The starting design is a 122-residue nanobody that has no reliable predicted position on its target, Protein LURP-one-related 7 from Arabidopsis thaliana. Structures and binding outcomes alike are computer predictions, not measurements.

Target: MADSETPYHPDPEDLRRIPVDLFASKKLPGLSSGDLGFADSSEHLVFILRKSSSSLKSLLDSSGVPLFSISRLHNGVWELHKGDVEKRKDLVLTVKRTSKRFSKTESEVSFAGESSENLVIKGVPFQKSCTIYSQDSIVAQTSLMYKLRQIYVGRSKFRLTIFPGSIDHSLVVAMVAIFLQG

Starting design: ELQLVESGGGLVQAGGSLTVSCAASGFTFDDYAMGWSRQAPGKERELVAGITSGGSTYYADSVEGRFTISRDNAKNTLYLQMNSLKPEDTAMYYCAADQYYDSSGWEYFDYWGQGTQVTVSG

Modelled complex:
Amino acid sequence: MADSETPYHPDPEDLRRIPVDLFASKKLPGLSSGDLGFADSSEHLVFILRKSSSSLKSLLDSSGVPLFSISRLHNGVWELHKGDVEKRKDLVLTVKRTSKRFSKTESEVSFAGESSENLVIKGVPFQKSCTIYSQDSIVAQTSLMYKLRQIYVGRSKFRLTIFPGSIDHSLVVAMVAIFLQG
Amino acid sequence: ELQLVESGGGLVQAGGSLTVSCAASGFTFDDYAMGWSRQAPGKERELVAGITSGGSTYYADSVEGRFTISRDNAKNTLYLQMNSLKPEDTAMYYCAADQYYDSSGWEYFDYWGQGTQVTVSG
Repeated sequence: MADSETPYHPDPEDLRRIPVDLFASKKLPGLSSGDLGFADSSEHLVFILRKSSSSLKSLLDSSGVPLFSISRLHNGVWELHKGDVEKRKDLVLTVKRTSKRFSKTESEVSFAGESSENLVIKGVPFQKSCTIYSQDSIVAQTSLMYKLRQIYVGRSKFRLTIFPGSIDHSLVVAMVAIFLQG
Repeated sequence: ELQLVESGGGLVQAGGSLTVSCAASGFTFDDYAMGWSRQAPGKERELVAGITSGGSTYYADSVEGRFTISRDNAKNTLYLQMNSLKPEDTAMYYCAADQYYDSSGWEYFDYWGQGTQVTVSG
């Protein structure tokens, strides 16, 4: 029995085994002024981060439909809620800084409900450096575009690589947005 | 229109202290990452310190422990407190601003001020 007799059939699980890159940029087709877009490698818009006020932002899908609202509490904890900023629904997760040593920051993501598994985010927010861990596994990581500068001058601001796993990409983008802001 | 205006530069003796500030106008200051870059004659621009909109800071190794960056969002003002100054800190100091998750490094900041001169004698 040879495996060469079975044609490759890409299903959702096989497609998720390959890391996905999103490119953060302020200049993309269909992006409104003032928004930050996350696009795929073909520059198709996937997510939009939009400011509603100094402490409140929305994560939207490519059609502009609100997915989540992002808010910072007075104690420095960040909250992610489903829905529009004007009508927030269920709390999805919180992000709290747990360590700051010089320029390096560590934060913990706690999901709402009865889940006991938290994520850890480590990096240097000012340098757009961010790695999200689930225990020993890397969920997602940002990378700097400076080595591609001469090839891609003026295009993308940073790249977000999301590794195969069970965490929804919109949640990953939201967690990155929270960590790099603060 | 966005403007960044630095002030507070001057001549100071080695070992001394100086605070430079940057007044910002024409944009929502809270939303911007801010930073200080410096350039000495004949040298490349160097990122000295940075601060995100949420207050996380960054310092170049050469100034860590001696310089402190801070921001007052109510006054739209960025500060750099420079202590234990050395002659090698002599440079033109530039305020810079970057909206959202711009590229790393100072060559990709969207907006820059005209600079304020800091000269450390000794």

Numbering runs sequentially along each chain, without an antibody scheme. Every edit is to the binder, and each mutant is made from and compared with the incumbent, the best design so far.

## Mutant 1

Problem: Should I expect Gln99→Leu + Asp110→Tyr to leave binding intact, or change it?

Solution: Expect a change for the worse. CDR3 trades an amide and an acid for more hydrophobic side chains. Neither design docks convincingly, so contacts cannot explain the loss.

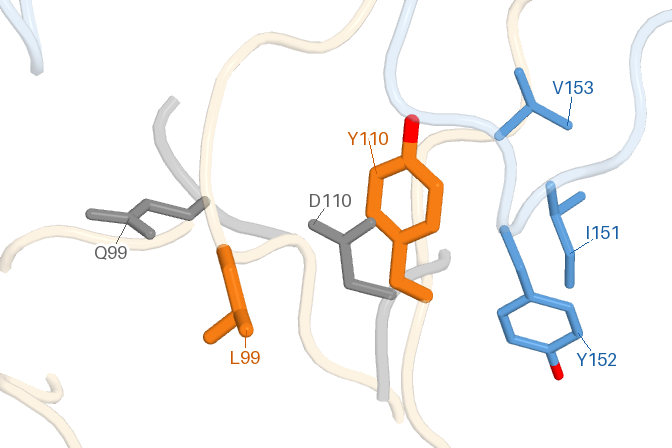
Asp110→Tyr + Gln99→Leu, with the old binder laid onto the new pose, old side chains gray, new ones orange, and target Ile151, Tyr152 and Val153 blue. Throughout, dashed lines are the polar contacts of just the one model drawn; the text counts only contacts that most of the models share.

## Mutant 2

Problem: Would you keep Ala33→Val + Ser62→Thr + Glu64→Lys or drop it?

Solution: Either way; predicted binding hardly shifts. A larger CDR1 side chain and two framework edits, one reversing a charge, leave the placement uncertain. The starting design remains the incumbent.

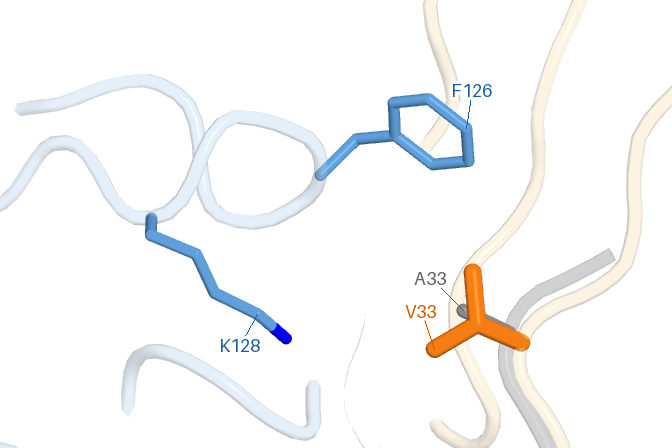
Ala33→Val with target Phe126 and Lys128.

## Mutant 3

Problem: Claim: Ser62→Thr + Glu64→Lys + Tyr101→Leu binds better than the incumbent. Agree or disagree?

Solution: Disagree; it is predicted to bind worse. The same framework pair now accompanies the loss of a CDR3 ring. That casts suspicion on leucine, though no trustworthy contacts show why.

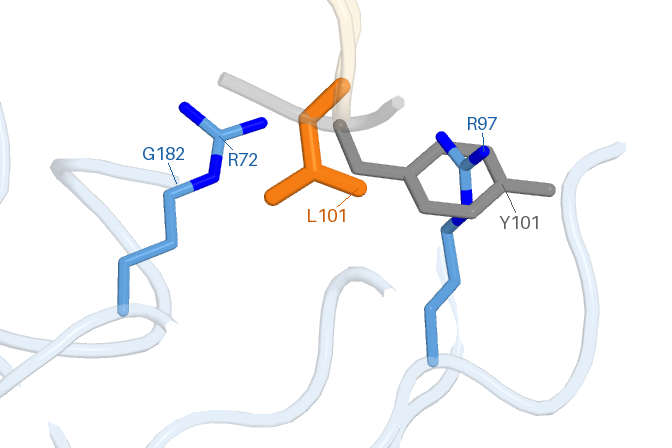
Tyr101→Leu, the old binder laid onto the new pose, with target Arg72, Arg97 and Gly182.

## Mutant 4

Problem: Should I expect Gly55→Asp + Ser62→Thr + Glu64→Lys to change binding?

Solution: Yes, predicted binding improves, and this becomes the incumbent. A definite pose emerges: the backbone of Asp55 in CDR2 hydrogen-bonds to target Lys100, Lys64 rests against target Phe102, and Thr62 makes no lasting contact. The framework pair brings no gain in earlier mutants, which suggests a role for Asp55 without isolating it.

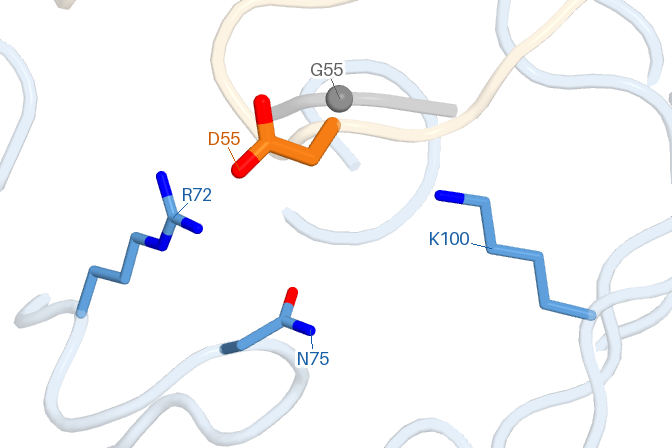
Gly55→Asp with target Arg72, Asn75 and Lys100.

## Mutant 5

Problem: Would you keep Asp55→Gly + Tyr100→Phe or drop it?

Solution: Drop it; predicted binding suffers. In the incumbent, Tyr100 of CDR3 lies against target Lys26, Gly34, Asp35, Leu36 and Lys51 and hydrogen-bonds to the Gly34 backbone. Removing its hydroxyl while making CDR2 more flexible leaves the pose uncertain, and either edit could be responsible.

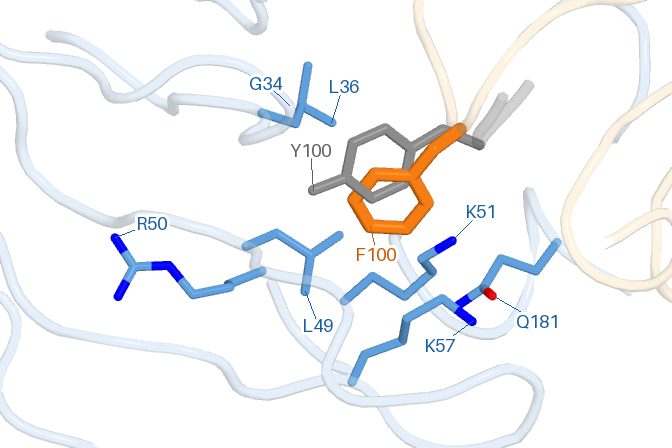
Tyr100→Phe with target Gly34, Leu36, Leu49 and Lys51.

## Mutant 6

Problem: Claim: Ser56→Tyr improves on the incumbent. Agree or disagree?

Solution: Disagree; modelled binding is far worse. Ser56 in CDR2 touches target Pro125 and hydrogen-bonds to target Arg97 and the Gly182 backbone. With tyrosine the binder no longer settles in place, probably because the ring crowds a space suited to a small polar group.

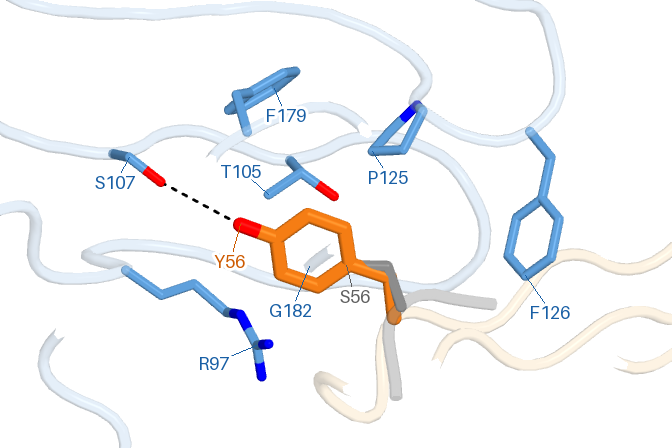
Ser56→Tyr with target Arg97, Pro125 and Gly182.

## Mutant 7

Problem: Should I expect Ser53→Glu + Tyr100→Trp + Tyr101→Phe to leave binding intact, or change it?

Solution: Expect a large change for the better; all three edits carry forward. In CDR2, Glu53 exchanges serine's backbone hydrogen bond to target Arg72 for a salt bridge with Lys57 and a backbone bond with Gln181. Trp100 keeps the bond to target Gly34 and reaches Leu49.

Where Tyr101 touches target Phe126 and Lys128, Phe101 nestles among target Leu36, Phe38, Leu49, Lys128, Phe158, Ala177, Leu180 and Gln181. Shedding the hydroxyl plausibly lets the ring enter this largely hydrophobic pocket, although no edit is tested alone.

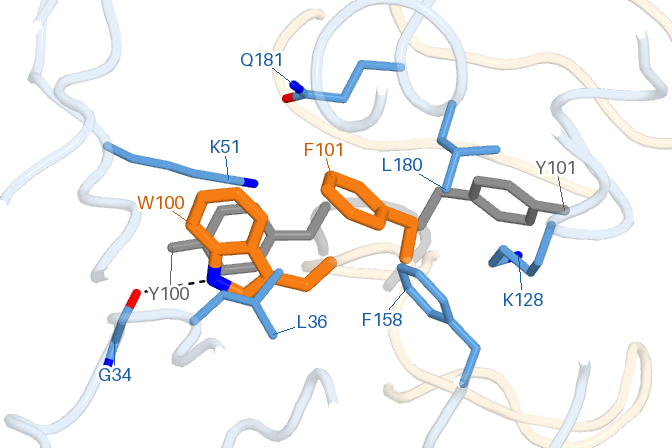
Tyr100→Trp + Tyr101→Phe with target Gly34, Leu36, Phe158 and Leu180.

## Mutant 8

Problem: Would you keep Glu53→Ser + Asp55→Gly + Trp100→Tyr or drop it?

Solution: Drop it; computed binding falls sharply and the pose becomes unreliable. The edits remove the salt bridge to target Lys57, shrink the ring at 100 and replace an aspartate that only grazes the target. Phe101 apparently cannot hold the interface by itself.

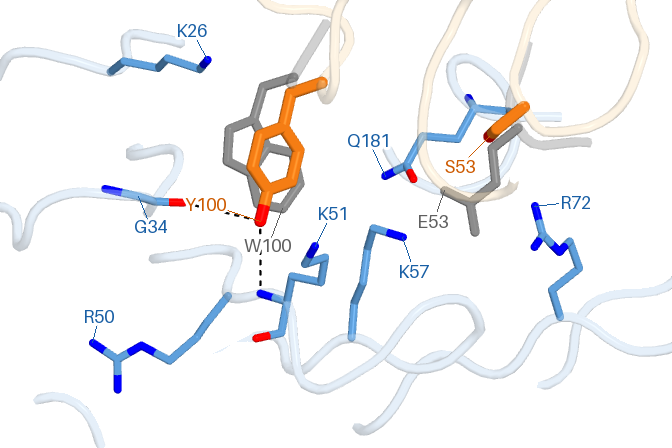
Trp100→Tyr + Glu53→Ser with target Gly34, Lys57, Arg72 and Gln181.

## Mutant 9

Problem: Claim: Tyr58→Ser + Gln99→Ser + Phe101→Met + Glu107→Tyr + Phe109→Leu beats the incumbent. Agree or disagree?

Solution: Disagree; it is predicted to bind far worse, with no settled placement. The incumbent's Phe101 fills the pocket, Tyr58 and Phe109 lean on target Phe126, the Gln99 backbone bonds to target Lys51, and Glu107 has no stable partner. Losing those aromatic rings is a likely cause, but five simultaneous edits prevent assigning blame.

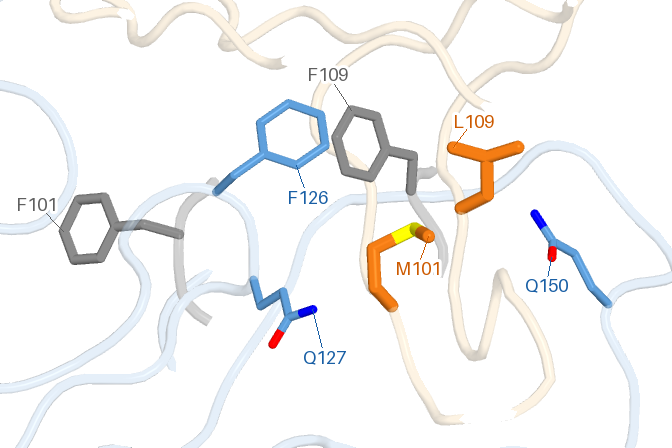
Phe101→Met + Phe109→Leu, the old binder laid onto the new pose, with target Phe126, Gln127 and Gln150.

## Mutant 10

Problem: Should I expect Glu53→Ser + Asp55→Gly + Trp100→Leu to leave binding intact?

Solution: No, expect it to become much worse. Again the salt bridge to target Lys57 goes and the docking turns uncertain. Leucine offers neither tryptophan's broad face nor a side-chain hydrogen bond, and like tyrosine it fails to sustain this combination.

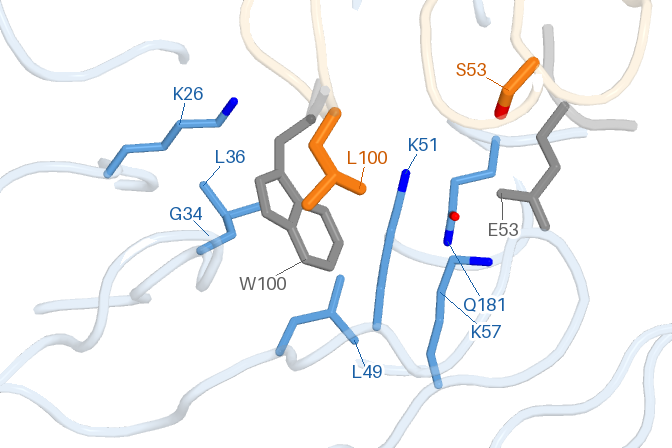
Trp100→Leu + Glu53→Ser with target Gly34, Leu36, Leu49 and Lys57.

## Mutant 11

Problem: Would you keep Glu53→Ser + Asp55→Gly + Trp100→Tyr + Asp102→Gly + Ser103→Glu or drop it?

Solution: Keep it; predicted binding improves, making it the incumbent. Ser53 hydrogen-bonds to target Arg72 and Gln181, Gly55 to target Lys100, and Tyr100 to the target backbone at Gly34 and Leu49. Glu103 takes over Asp102's salt bridge with target Lys26, while the Gly102 backbone bonds to target Lys128.

Only the edits at 102 and 103 separate this from mutant 8, so that pair accounts for the rescue. Glycine may let CDR3 bend in a way that aspartate resists.

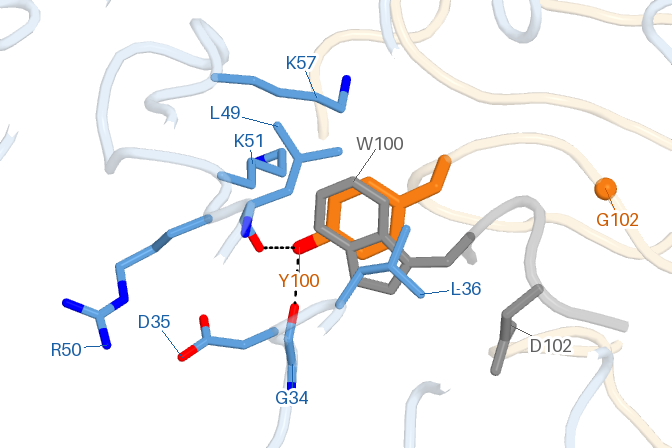
Trp100→Tyr + Asp102→Gly with target Gly34, Asp35, Leu36 and Leu49.

## Mutant 12

Problem: Claim: Ser53→Glu + Tyr100→Trp + Glu107→Ser binds better than the incumbent. Agree or disagree?

Solution: Disagree; the prediction is about equal, and the incumbent stays. Glu53 forms salt bridges with target Lys57 and Arg72, and Trp100 bonds to target Gly34 but not Leu49. Position 107 stays unengaged. Losses elsewhere, including binder Asp30's backbone bond to target Arg72, may offset the gains.

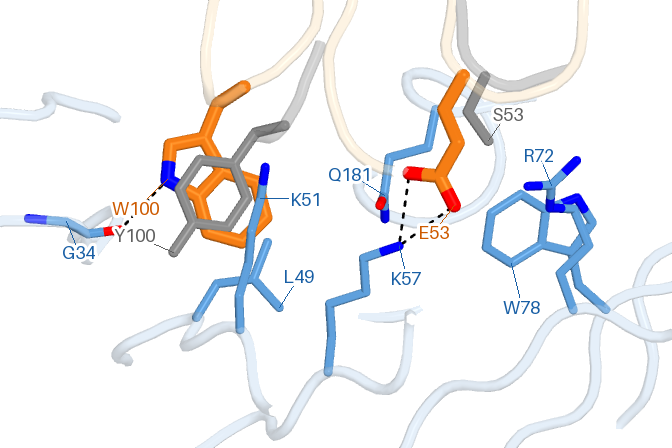
Tyr100→Trp + Ser53→Glu with target Gly34, Leu49, Lys57 and Arg72.

## Mutant 13

Problem: Should I expect Tyr100→Trp + Trp106→Tyr to leave binding intact, or change it?

Solution: Expect it to stay intact, so the incumbent stands. Trp100 covers much the same patch as tyrosine and retains the bond to target Gly34, while neither residue at 106 engages steadily. Position 100 seems to accept either hydrogen-bonding aromatic.

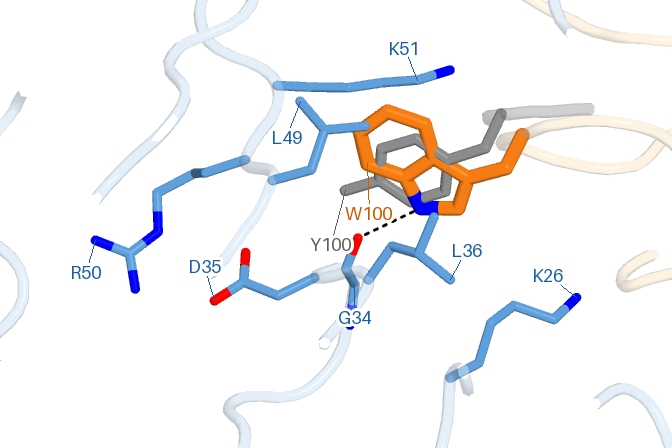
Tyr100→Trp with target Lys26, Gly34, Leu36 and Leu49.

## Mutant 14

Problem: Would you keep Asp31→Glu or drop it?

Solution: Drop it; modelled binding slips slightly. Asp31 in CDR1 only brushes target Ser55 and Lys57, whereas the longer glutamate forms a salt bridge with target Lys51. However, binder Tyr32 loses its contact with that lysine, and Gly102 its bond to target Lys128. The new ion pair may not repay the rearrangement.

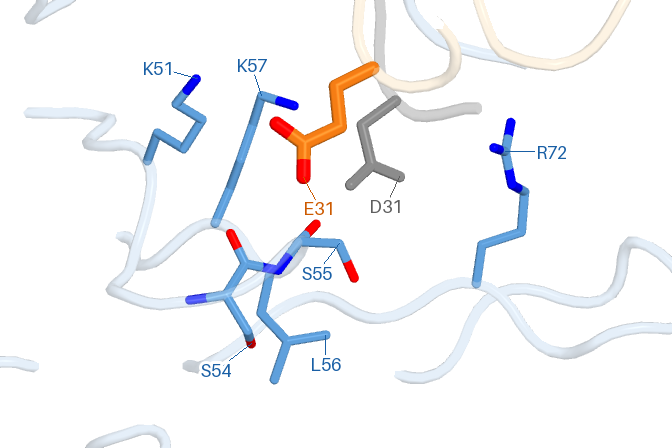
Asp31→Glu with target Lys51, Ser55 and Lys57.

## Mutant 15

Problem: Claim: Lys64→Arg + Glu103→Ser improves on the incumbent. Agree or disagree?

Solution: Agree; it is predicted to bind better, and both edits carry forward. Position 103 gives up its salt bridge with target Lys26 for a backbone-to-backbone hydrogen bond with target Phe126 and a bond to Lys128. Binder Tyr108 now lies against target Lys26. Position 64 has no persistent contact before or after, so serine is the likelier contributor, though it is not isolated.

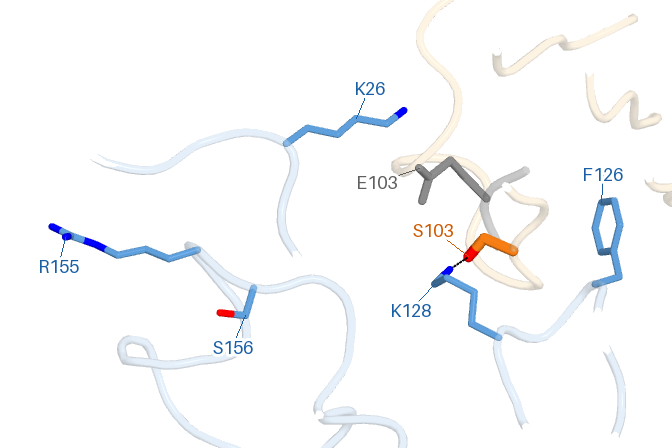
Glu103→Ser with target Lys26, Phe126 and Lys128.

## Mutant 16

Problem: Should I expect Tyr100→Ile + Ser104→Ile to change binding?

Solution: Yes, computed binding becomes far worse. Tyr100's hydrogen bonds to the target backbone at Gly34, Leu49 and Lys51 vanish, leaving Ile100 touching target Leu36 and bonding through its backbone to Lys26. Ile104 replaces a glancing contact with packing against target Lys128, Leu144 and Ser156, but Asp30 and Ser53 lose bonds to target Arg72. The missing ring is the likelier cause.

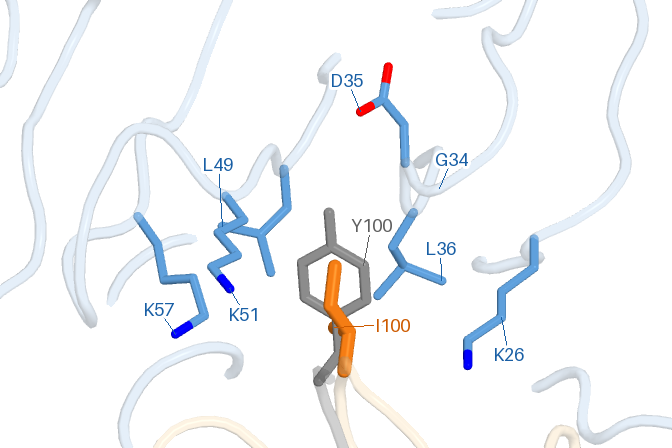
Tyr100→Ile with target Lys26, Gly34, Leu36 and Leu49.

## Mutant 17

Problem: Would you keep Ser53→Glu + Glu107→Gln or drop it?

Solution: Drop it; predicted binding suffers. Glu53 replaces serine's hydrogen bonds with salt bridges to target Lys57 and Arg72, while Gln107 merely skims target Ile151 and Tyr152. The backbones of binder Asp30, Gly54 and Gly55 lose their bonds to target Arg72, Arg97 and Lys100, suggesting that the longer side chain displaces nearby loops in this setting.

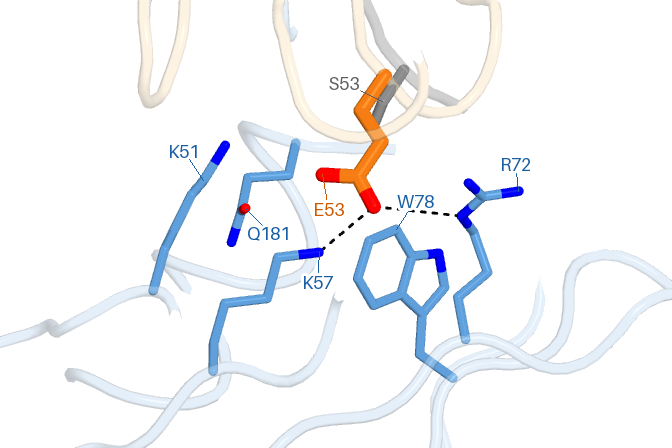
Ser53→Glu with target Lys57, Arg72 and Gln181.

## What the predictions favor

The best design is mutant 15, predicted to bind far better than the start and with a confidently modelled interface. Its net edits are Ser62→Thr + Glu64→Arg + Tyr101→Phe + Asp102→Gly.

Final design: ELQLVESGGGLVQAGGSLTVSCAASGFTFDDYAMGWSRQAPGKERELVAGITSGGSTYYADTVRGRFTISRDNAKNTLYLQMNSLKPEDTAMYYCAADQYFGSSGWEYFDYWGQGTQVTVSG

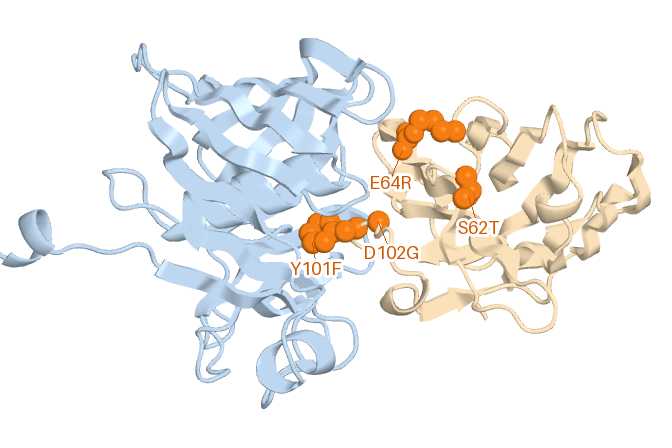
The final complex, target pale blue and binder pale orange, with side chains that differ from the start as orange spheres.

The predictions favor adjacent aromatics in CDR3. Position 100 suits tyrosine or tryptophan, which cover target Leu36 and Leu49 while hydrogen-bonding to the target backbone. Position 101 suits phenylalanine, in the pocket lined by target Leu36, Phe158, Ala177 and Leu180. After these, small residues are favored, with Gly102 and Ser103 bonding to target Lys128.

In CDR2, the compact run of Thr52, Ser53, Gly54, Gly55 and Ser56 fits against the target's C-terminal end and its Arg72, Arg97 and Lys100. Binder Leu47, Tyr58 and Phe109 supply hydrophobic surface for target Phe126. Acids meet the target's lysines, Asp31 pairing with Lys51, and Asp98 and Asp110 with Lys26.

The predictions argue against bulk at 56 and, on the evidence of combined edits, against stripping the rings from 58, 100, 101 and 109. They also discourage adding salt bridges for their own sake: once Gly102 is in place, glutamate at 31 or 53 gains ion pairs while other contacts disappear, and predicted binding does not improve.